A lysine on one helix of 50S ribosomal protein L17, from Candidatus Roizmanbacteria, offered a positive charge and a long hydrocarbon stem to an approaching binder. This protein, or possibly one domain of it, was the target for a 63-residue minibinder.

Target sequence: MLVRKLAKNFIVNAKLETTLKKAKVLKSVIESLVEKSKIETEANKNYLLKHLGDKKLIRQMFKEVGSGFKDRVGGYLRIVRLGIQRADGTETARLEWTRPIVIEEKTPKKTNG

Starting binder: SKETLAKFQDLLEIMLKIFDEGDYGVDDKDDQDEMEDLMTDAIISLIKFIKRYEKLLEEEEQQ

Here is the predicted structure of the unmutated complex.
Amino acid sequence: MLVRKLAKNFIVNAKLETTLKKAKVLKSVIESLVEKSKIETEANKNYLLKHLGDKKLIRQMFKEVGSGFKDRVGGYLRIVRLGIQRADGTETARLEWTRPIVIEEKTPKKTNG
Amino acid sequence: SKETLAKFQDLLEIMLKIFDEGDYGVDDKDDQDEMEDLMTDAIISLIKFIKRYEKLLEEEEQQ
Repeated sequence: MLVRKLAKNFIVNAKLETTLKKAKVLKSVIESLVEKSKIETEANKNYLLKHLGDKKLIRQMFKEVGSGFKDRVGGYLRIVRLGIQRADGTETARLEWTRPIVIEEKTPKKTNG
Repeated sequence: SKETLAKFQDLLEIMLKIFDEGDYGVDDKDDQDEMEDLMTDAIISLIKFIKRYEKLLEEEEQQ
């Protein structure tokens, strides 16, 4: 599911540029994931695993994202409109955390050739 | 009930898959844009509904 791929990408990179429509949906989806990351229960772990499919990322969400927003309800992400940057007139936007959140998820990969 | 909640969560997954494909069988760009906007609003509203419903179920369990 592309929405889940984009959600993972945003969480790892702390930024994502996409269409405004996708950014609106992603903001709503990711904020639900943030709410679940505030309290480490088995139900919340299963919810995050179903949507993200990555145990290392989920652990970092509980450690960094949930704790980073523990004192807040809502307001975790913001959408920055970038205007029309595509020839078909599609509006793009950047999705951002409203606080500094850092996820160390990437591992180096070697490619032959 | 928790069974009803699971049905709404399944519905959300179906709607997200349709949104990912983005094919509504329309040729006009303005019609396609309108369908995408309506689907975007519908998904956001369903997420809000599910969030509220979860809270109501939690409150019921505490009584």

All structures and binding effects described here came from prediction, not measurement.

That lysine, target K21, met D33, E36 and D37 on the binder's second helix, which continued past target K24, V25, S28 and V29. The binder's first helix lay against the target's N-terminus. Each round swapped binder residues in the running best, initially the starting design.

## Round 1: F19→N/K29→N/E54→R

Predicted binding after F19→N/K29→N/E54→R was much weaker. Binder F19 had nestled among target V3, K21, K22 and V25, binder K29 had hydrogen-bonded to the backbone of target D88, and binder E54 had paired with target K36. The variant could not be placed reliably. Losing the ring or reversing a charge could have been responsible, but the swaps were not separated.

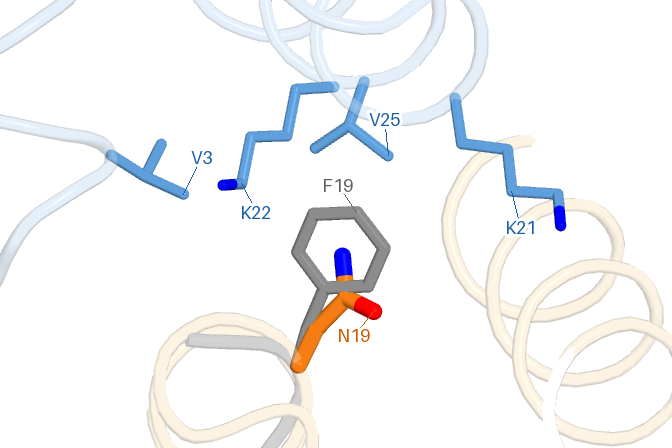
F19→N laid onto the earlier pose, with the old side chain gray, the new one orange, and target V3, K21, K22 and V25 blue. Only one of the repeated predictions is pictured each time, with dashes for its possible hydrogen bonds; the discussion ignores those that don't recur across predictions.

## Round 2: E13→D

Carrying E13→D, the binder was about unchanged in predicted binding. The glutamate had touched target M1 and formed a salt bridge with target R4. The shorter aspartate left M1 but paired with both R4 and target K50, apparently an even trade. The starting design stayed.

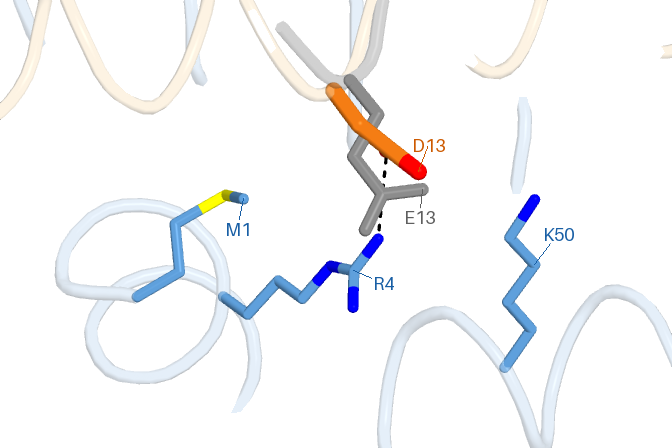
E13→D with target M1, R4 and K50.

## Round 3: D33→Q/I43→E/I44→E

Versus the running best, the D33→Q/I43→E/I44→E variant was predicted to be by far the weaker binder. Binder D33 had bridged to target K21, while I43 and I44 had rested against target V25 and K24. No dependable pose emerged. Acids in place of both isoleucines may have spoiled a nonpolar face, though no single swap could be blamed.

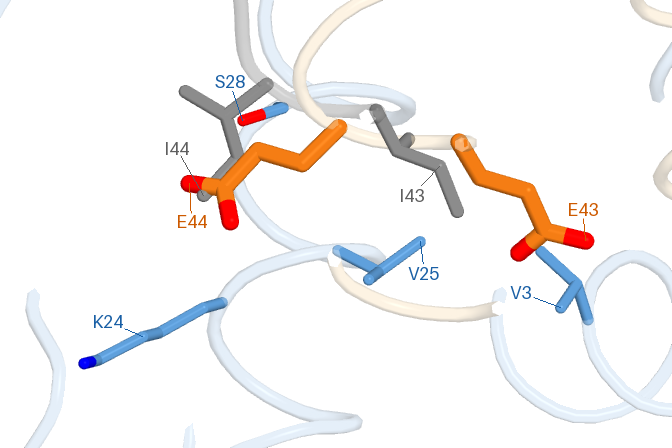
I43→E and I44→E with target V3, K24, V25 and S28.

## Round 4: D20→V

Incorporating D20→V reduced predicted affinity. The aspartate had touched target M1, L2 and V3 and hydrogen-bonded to the backbone of the latter two. Valine still touched L2 and V3 but could not make those bonds. Binder E13 also lost its bridge to target R4, and binder L16 its contact with M1, suggesting that D20 held this end of the target in place.

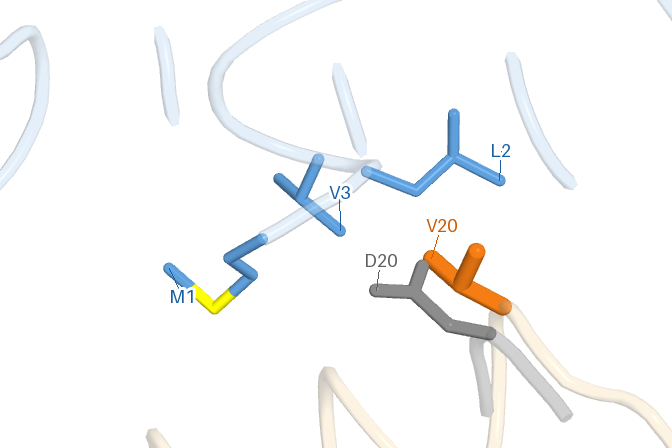
D20→V with target M1, L2 and V3.

## Round 5: I44→E

The binder was modified through I44→E alone, and its computed affinity fell. Isoleucine had leaned on target K24, and with glutamate the pose became uncertain. An acid beside a lysine looks attractive, but this position probably benefited more from nonpolar contact with the lysine's stem.

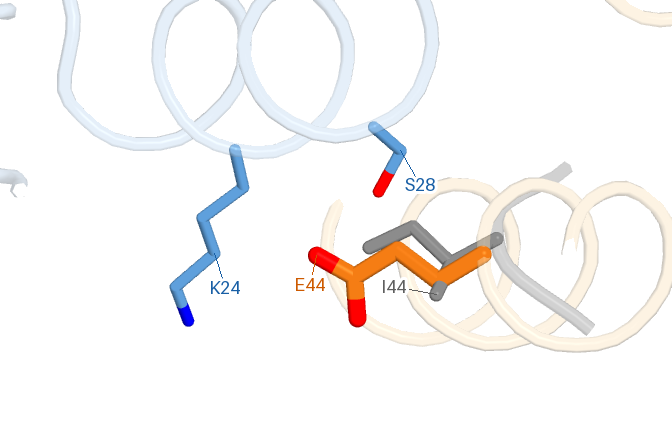
I44→E with target K24 and S28.

## Round 6: F19→I

Modelled binding after F19→I was far weaker. Phenylalanine had spanned target V3, K21, K22 and V25, and the isoleucine variant found no convincing placement. Both side chains are hydrophobic, so the reach and flat shape of the ring seemed to matter.

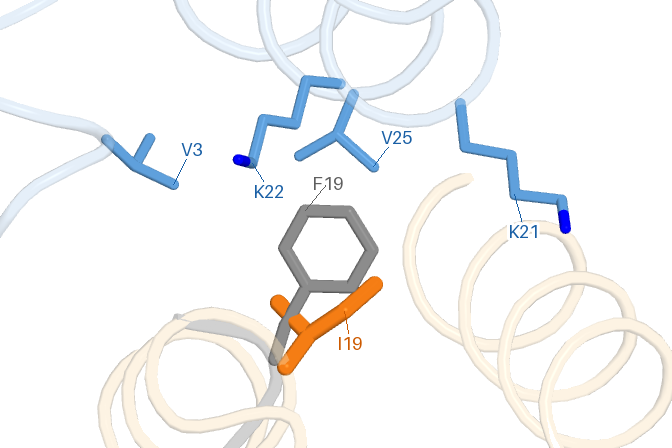
F19→I laid onto the earlier pose, with target V3, K21, K22 and V25.

## Round 7: D20→W/E36→R/I44→D

With D20→W/E36→R/I44→D, the binder was severely impaired in predicted binding. The swaps removed the acid that bonded to the backbone of target L2 and V3, turned a partner of target K21 positive, and charged the side chain beside target K24. Each was a plausible liability, but without a trustworthy pose their shares remained unknown.

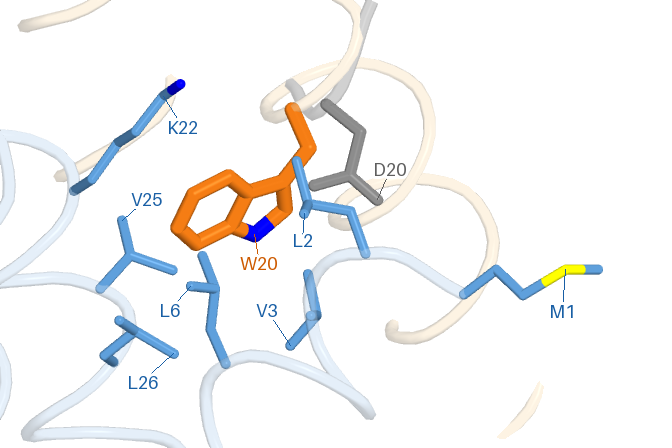
D20→W with target M1, L2, V3 and neighbouring residues.

## Round 8: E13→R

Against the running best, the E13→R variant was expected to be the weaker binder. Glutamate had paired with target R4, whereas arginine left the binding mode unresolved. With target K50 also nearby, repulsion between positive charges was a likely cause.

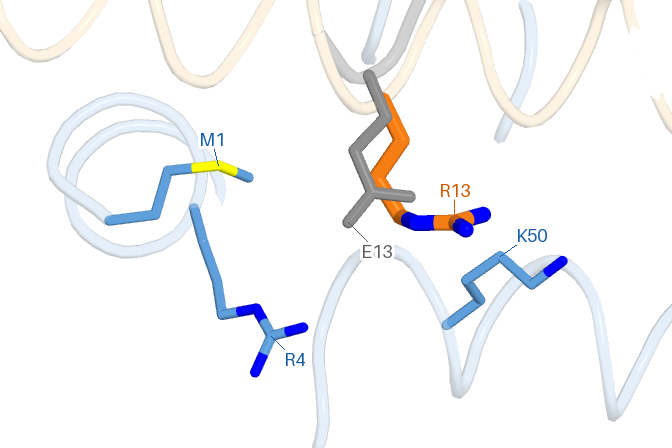
E13→R with target M1, R4 and K50.

## Round 9: D33→N

Introducing D33→N left computed affinity about where it was, and the starting design stayed. Asparagine kept the hydrogen bond from the binder backbone to target K21 and replaced the salt bridge with another hydrogen bond. A neutral polar group apparently sufficed, perhaps because binder E36 and D37 still supplied negative charge.

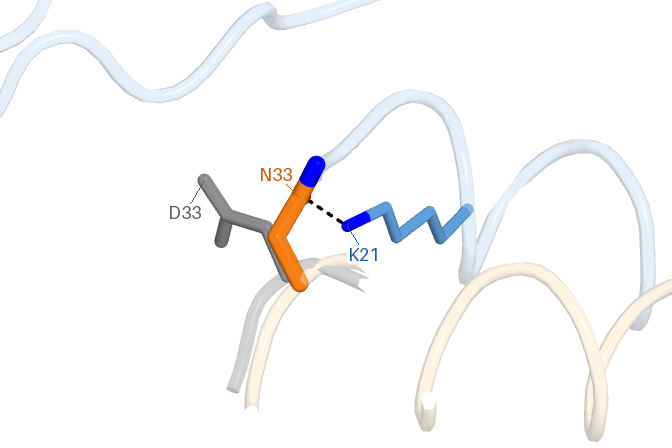
D33→N with target K21.

## Round 10: I44→T

When the binder took I44→T, its predicted affinity dropped. Threonine touched target S28 instead of K24, and binder E36 lost its salt bridge to target K21. As with glutamate, a more polar side chain seemed to suit this position poorly.

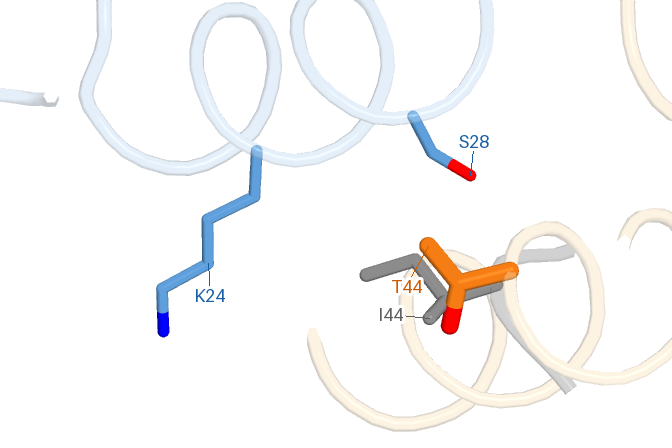
I44→T with target K24 and S28.

## Round 11: Q9→E

Predicted binding after Q9→E was stronger, and the variant became the running best. Glutamine and glutamate both only grazed target Y47, so the contacts did not explain the gain. General attraction to this lysine-rich surface was one possibility.

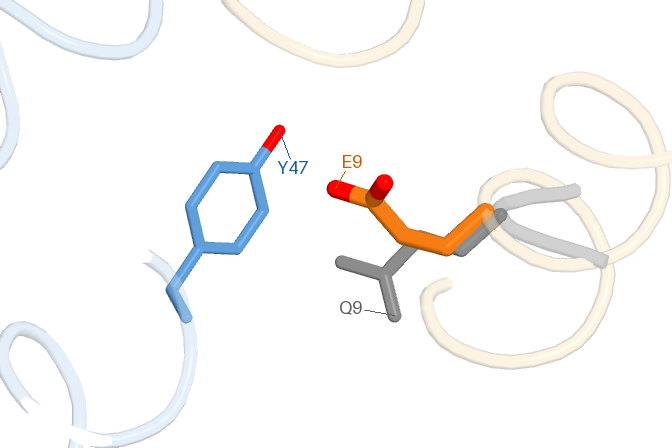
Q9→E with target Y47.

## Round 12: E13→M

Carrying E13→M, the binder was essentially level with the running best in modelled binding. Methionine gave up target M1 and R4 to lie against target K50 and H51. Binder E9 settled against target Y47 and binder D10 bridged to K50, while binder L16 lost touch with M1. Gains and losses appeared to cancel, and the swap was not retained from this round.

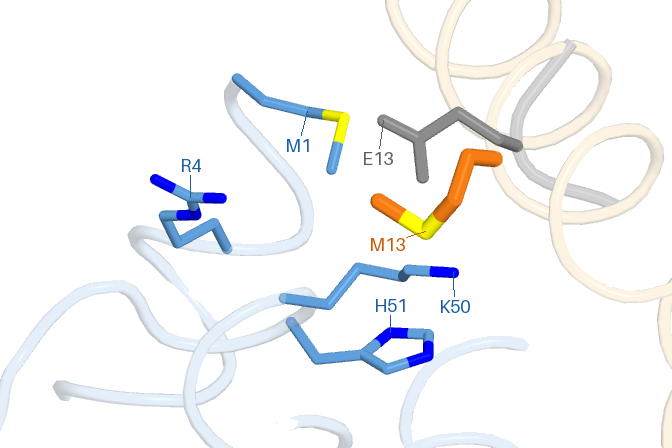
E13→M with target M1, R4, K50 and H51.

## Round 13: T40→V

Versus the running best, the T40→V variant was predicted to be the stronger binder, and it was carried forward. Threonine had touched target K24 and V25, and valine reached target K21 as well. Replacing a hydroxyl with a methyl probably suited this surface of valine and lysine stems. The gain came although binder E36 lost its bridge to K21 and binder K51 its contact with target E35.

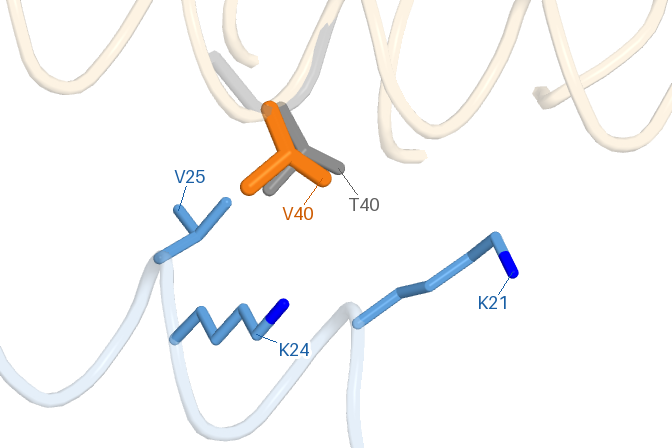
T40→V with target K21, K24 and V25.

## Round 14: A6→L/E13→M/D33→E

Incorporating A6→L/E13→M/D33→E boosted predicted affinity, and all three swaps joined E9 and V40 in the running best. Binder position 6 made no lasting target contact before or after, and E33 kept the bridge to target K21. Methionine again moved from target M1 and R4 to K50 and H51. Binder E9 and D10 now paired with K50, and binder L12 met H51.

This closer engagement may have explained the gain, but no single swap earned the credit, and E13→M alone had been neutral.

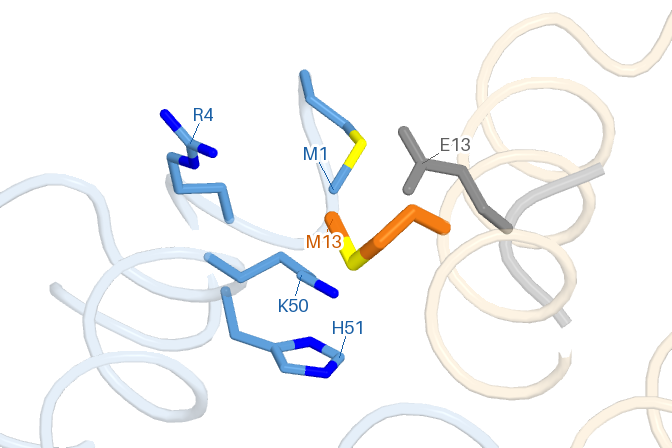
E13→M with target M1, R4, K50 and H51.

## Round 15: E36→F

The binder was altered through E36→F, and its computed affinity fell sharply. In the running best, E36 touched target K21 and once more formed a salt bridge with it. Phenylalanine kept only the touch. Since round 13 had improved without that bridge, a bulky ring among charged groups may have contributed too.

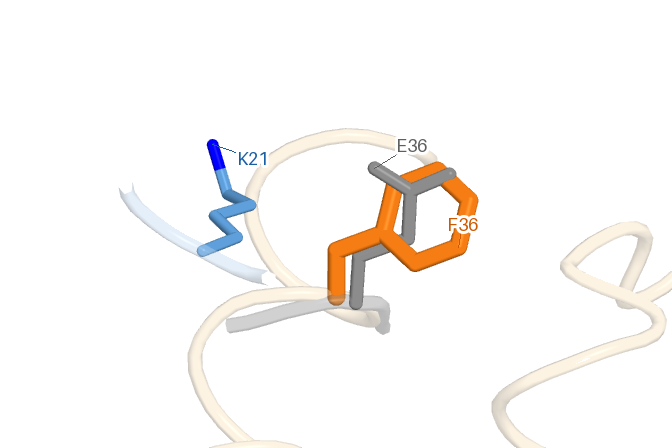
E36→F with target K21.

## Round 16: F19→Y/E33→K/D37→N

Modelled binding after F19→Y/E33→K/D37→N was much weaker. Tyrosine kept target V3 and V25 but lost K22, and binder I43 parted from V25. Binder K33 made no stable contact and N37 only brushed target K21, so neither bridged to it as the acids had. The added hydroxyl, the lost charge pairing or both could have been responsible.

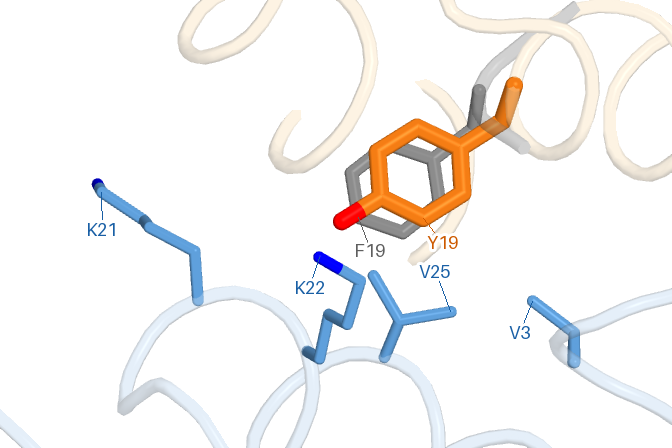
F19→Y with target V3, K21, K22 and V25.

## Round 17: L16→R

Bearing L16→R, the binder was greatly impaired in predicted binding. Leucine had sat against target M1 and V29, and the arginine variant had no reliable pose. A long, charged side chain was presumably hard to bury between those nonpolar residues.

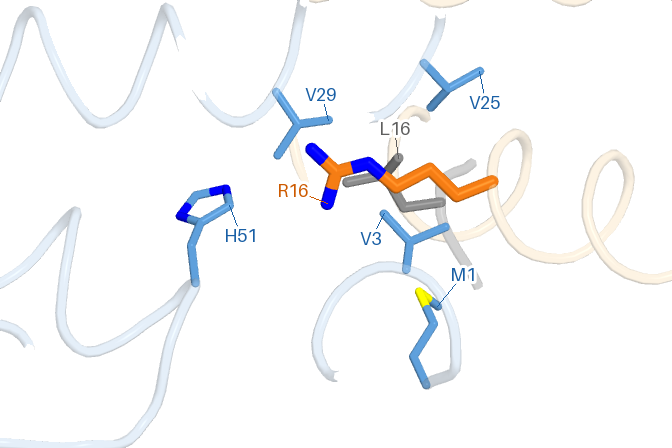
L16→R with target M1, V3, V25, V29 and H51.

## Round 18: I44→P

Next to the running best, the I44→P variant was predicted to be about an equally good binder, and isoleucine stayed. Proline touched target S28 instead of K24. Threonine had made the same shift and fared worse, albeit in an earlier design, so nonpolar character may have counted for more than the K24 contact. Proline usually strains a helix, which made this tolerance surprising.

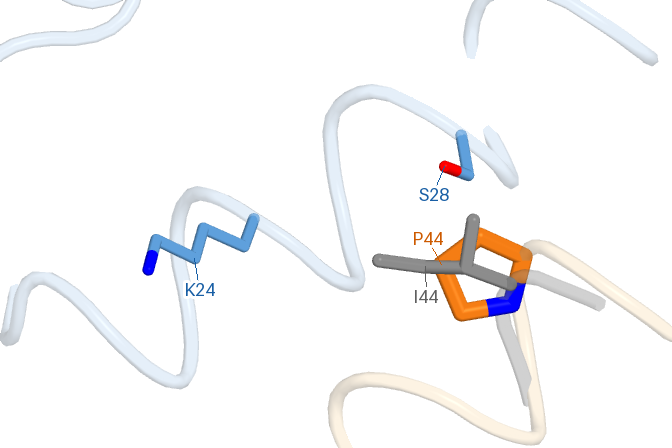
I44→P with target K24 and S28.

## Round 19: M13→K/E36→N/I47→V

Introducing M13→K/E36→N/I47→V greatly reduced computed affinity. Binder K13 still touched target K50 and hydrogen-bonded to its backbone, but it left H51 and brought its charge near target R4. Binder N36 touched target K21 without a salt bridge. Where I47 had rested on target S28 and V29, valine only skimmed S28 and S32, and binder L12 lost H51. Repulsion, lost pairing and looser packing could all have contributed.

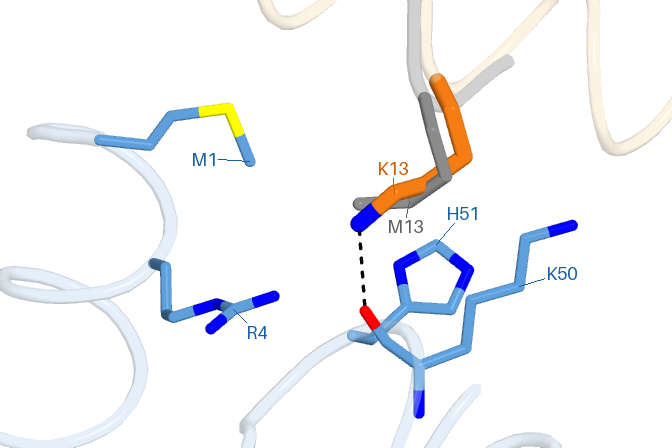
M13→K with target M1, R4, K50 and H51.

## What the target wants

The best design overall came from round 14 and carried A6→L/Q9→E/E13→M/D33→E/T40→V. It was predicted to bind far better than the start, with a confidently modelled interface.

Final binder: SKETLLKFEDLLMIMLKIFDEGDYGVDDKDDQEEMEDLMVDAIISLIKFIKRYEKLLEEEEQQ

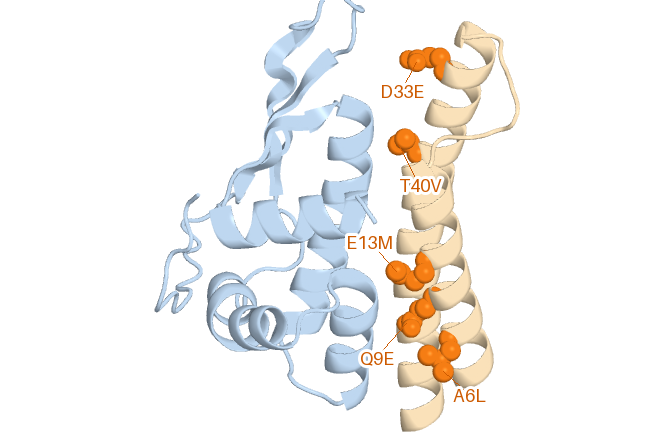
The final complex, with the target pale blue, the binder pale orange, and side chains that differ from the start as orange spheres.

The predictions favored a nonpolar centre. That meant phenylalanine at binder position 19 against target V3, K22 and V25, leucine at 16 against M1 and V29, and valine at 40 against K21, K24 and V25. Binder I43, I44 and I47 extended this face along the target helix, although 43 and 47 were never varied alone.

Around that centre, the predictions favored acids. Binder D20 bonded to the backbone of target L2 and V3, binder E33, E36 and D37 surrounded target K21, and binder E9 and D10 paired with target K50. Binder E54 bridged to target K36. There was some latitude: position 33 tolerated asparagine, and position 13 took either acid or methionine, which joined binder L12 against target H51.

The predictions argued against positive charge at binder positions 13 and 16, polar side chains at 44, a smaller aliphatic residue at 19, a phenyl ring at 36, and giving up the hydrogen bonds of D20.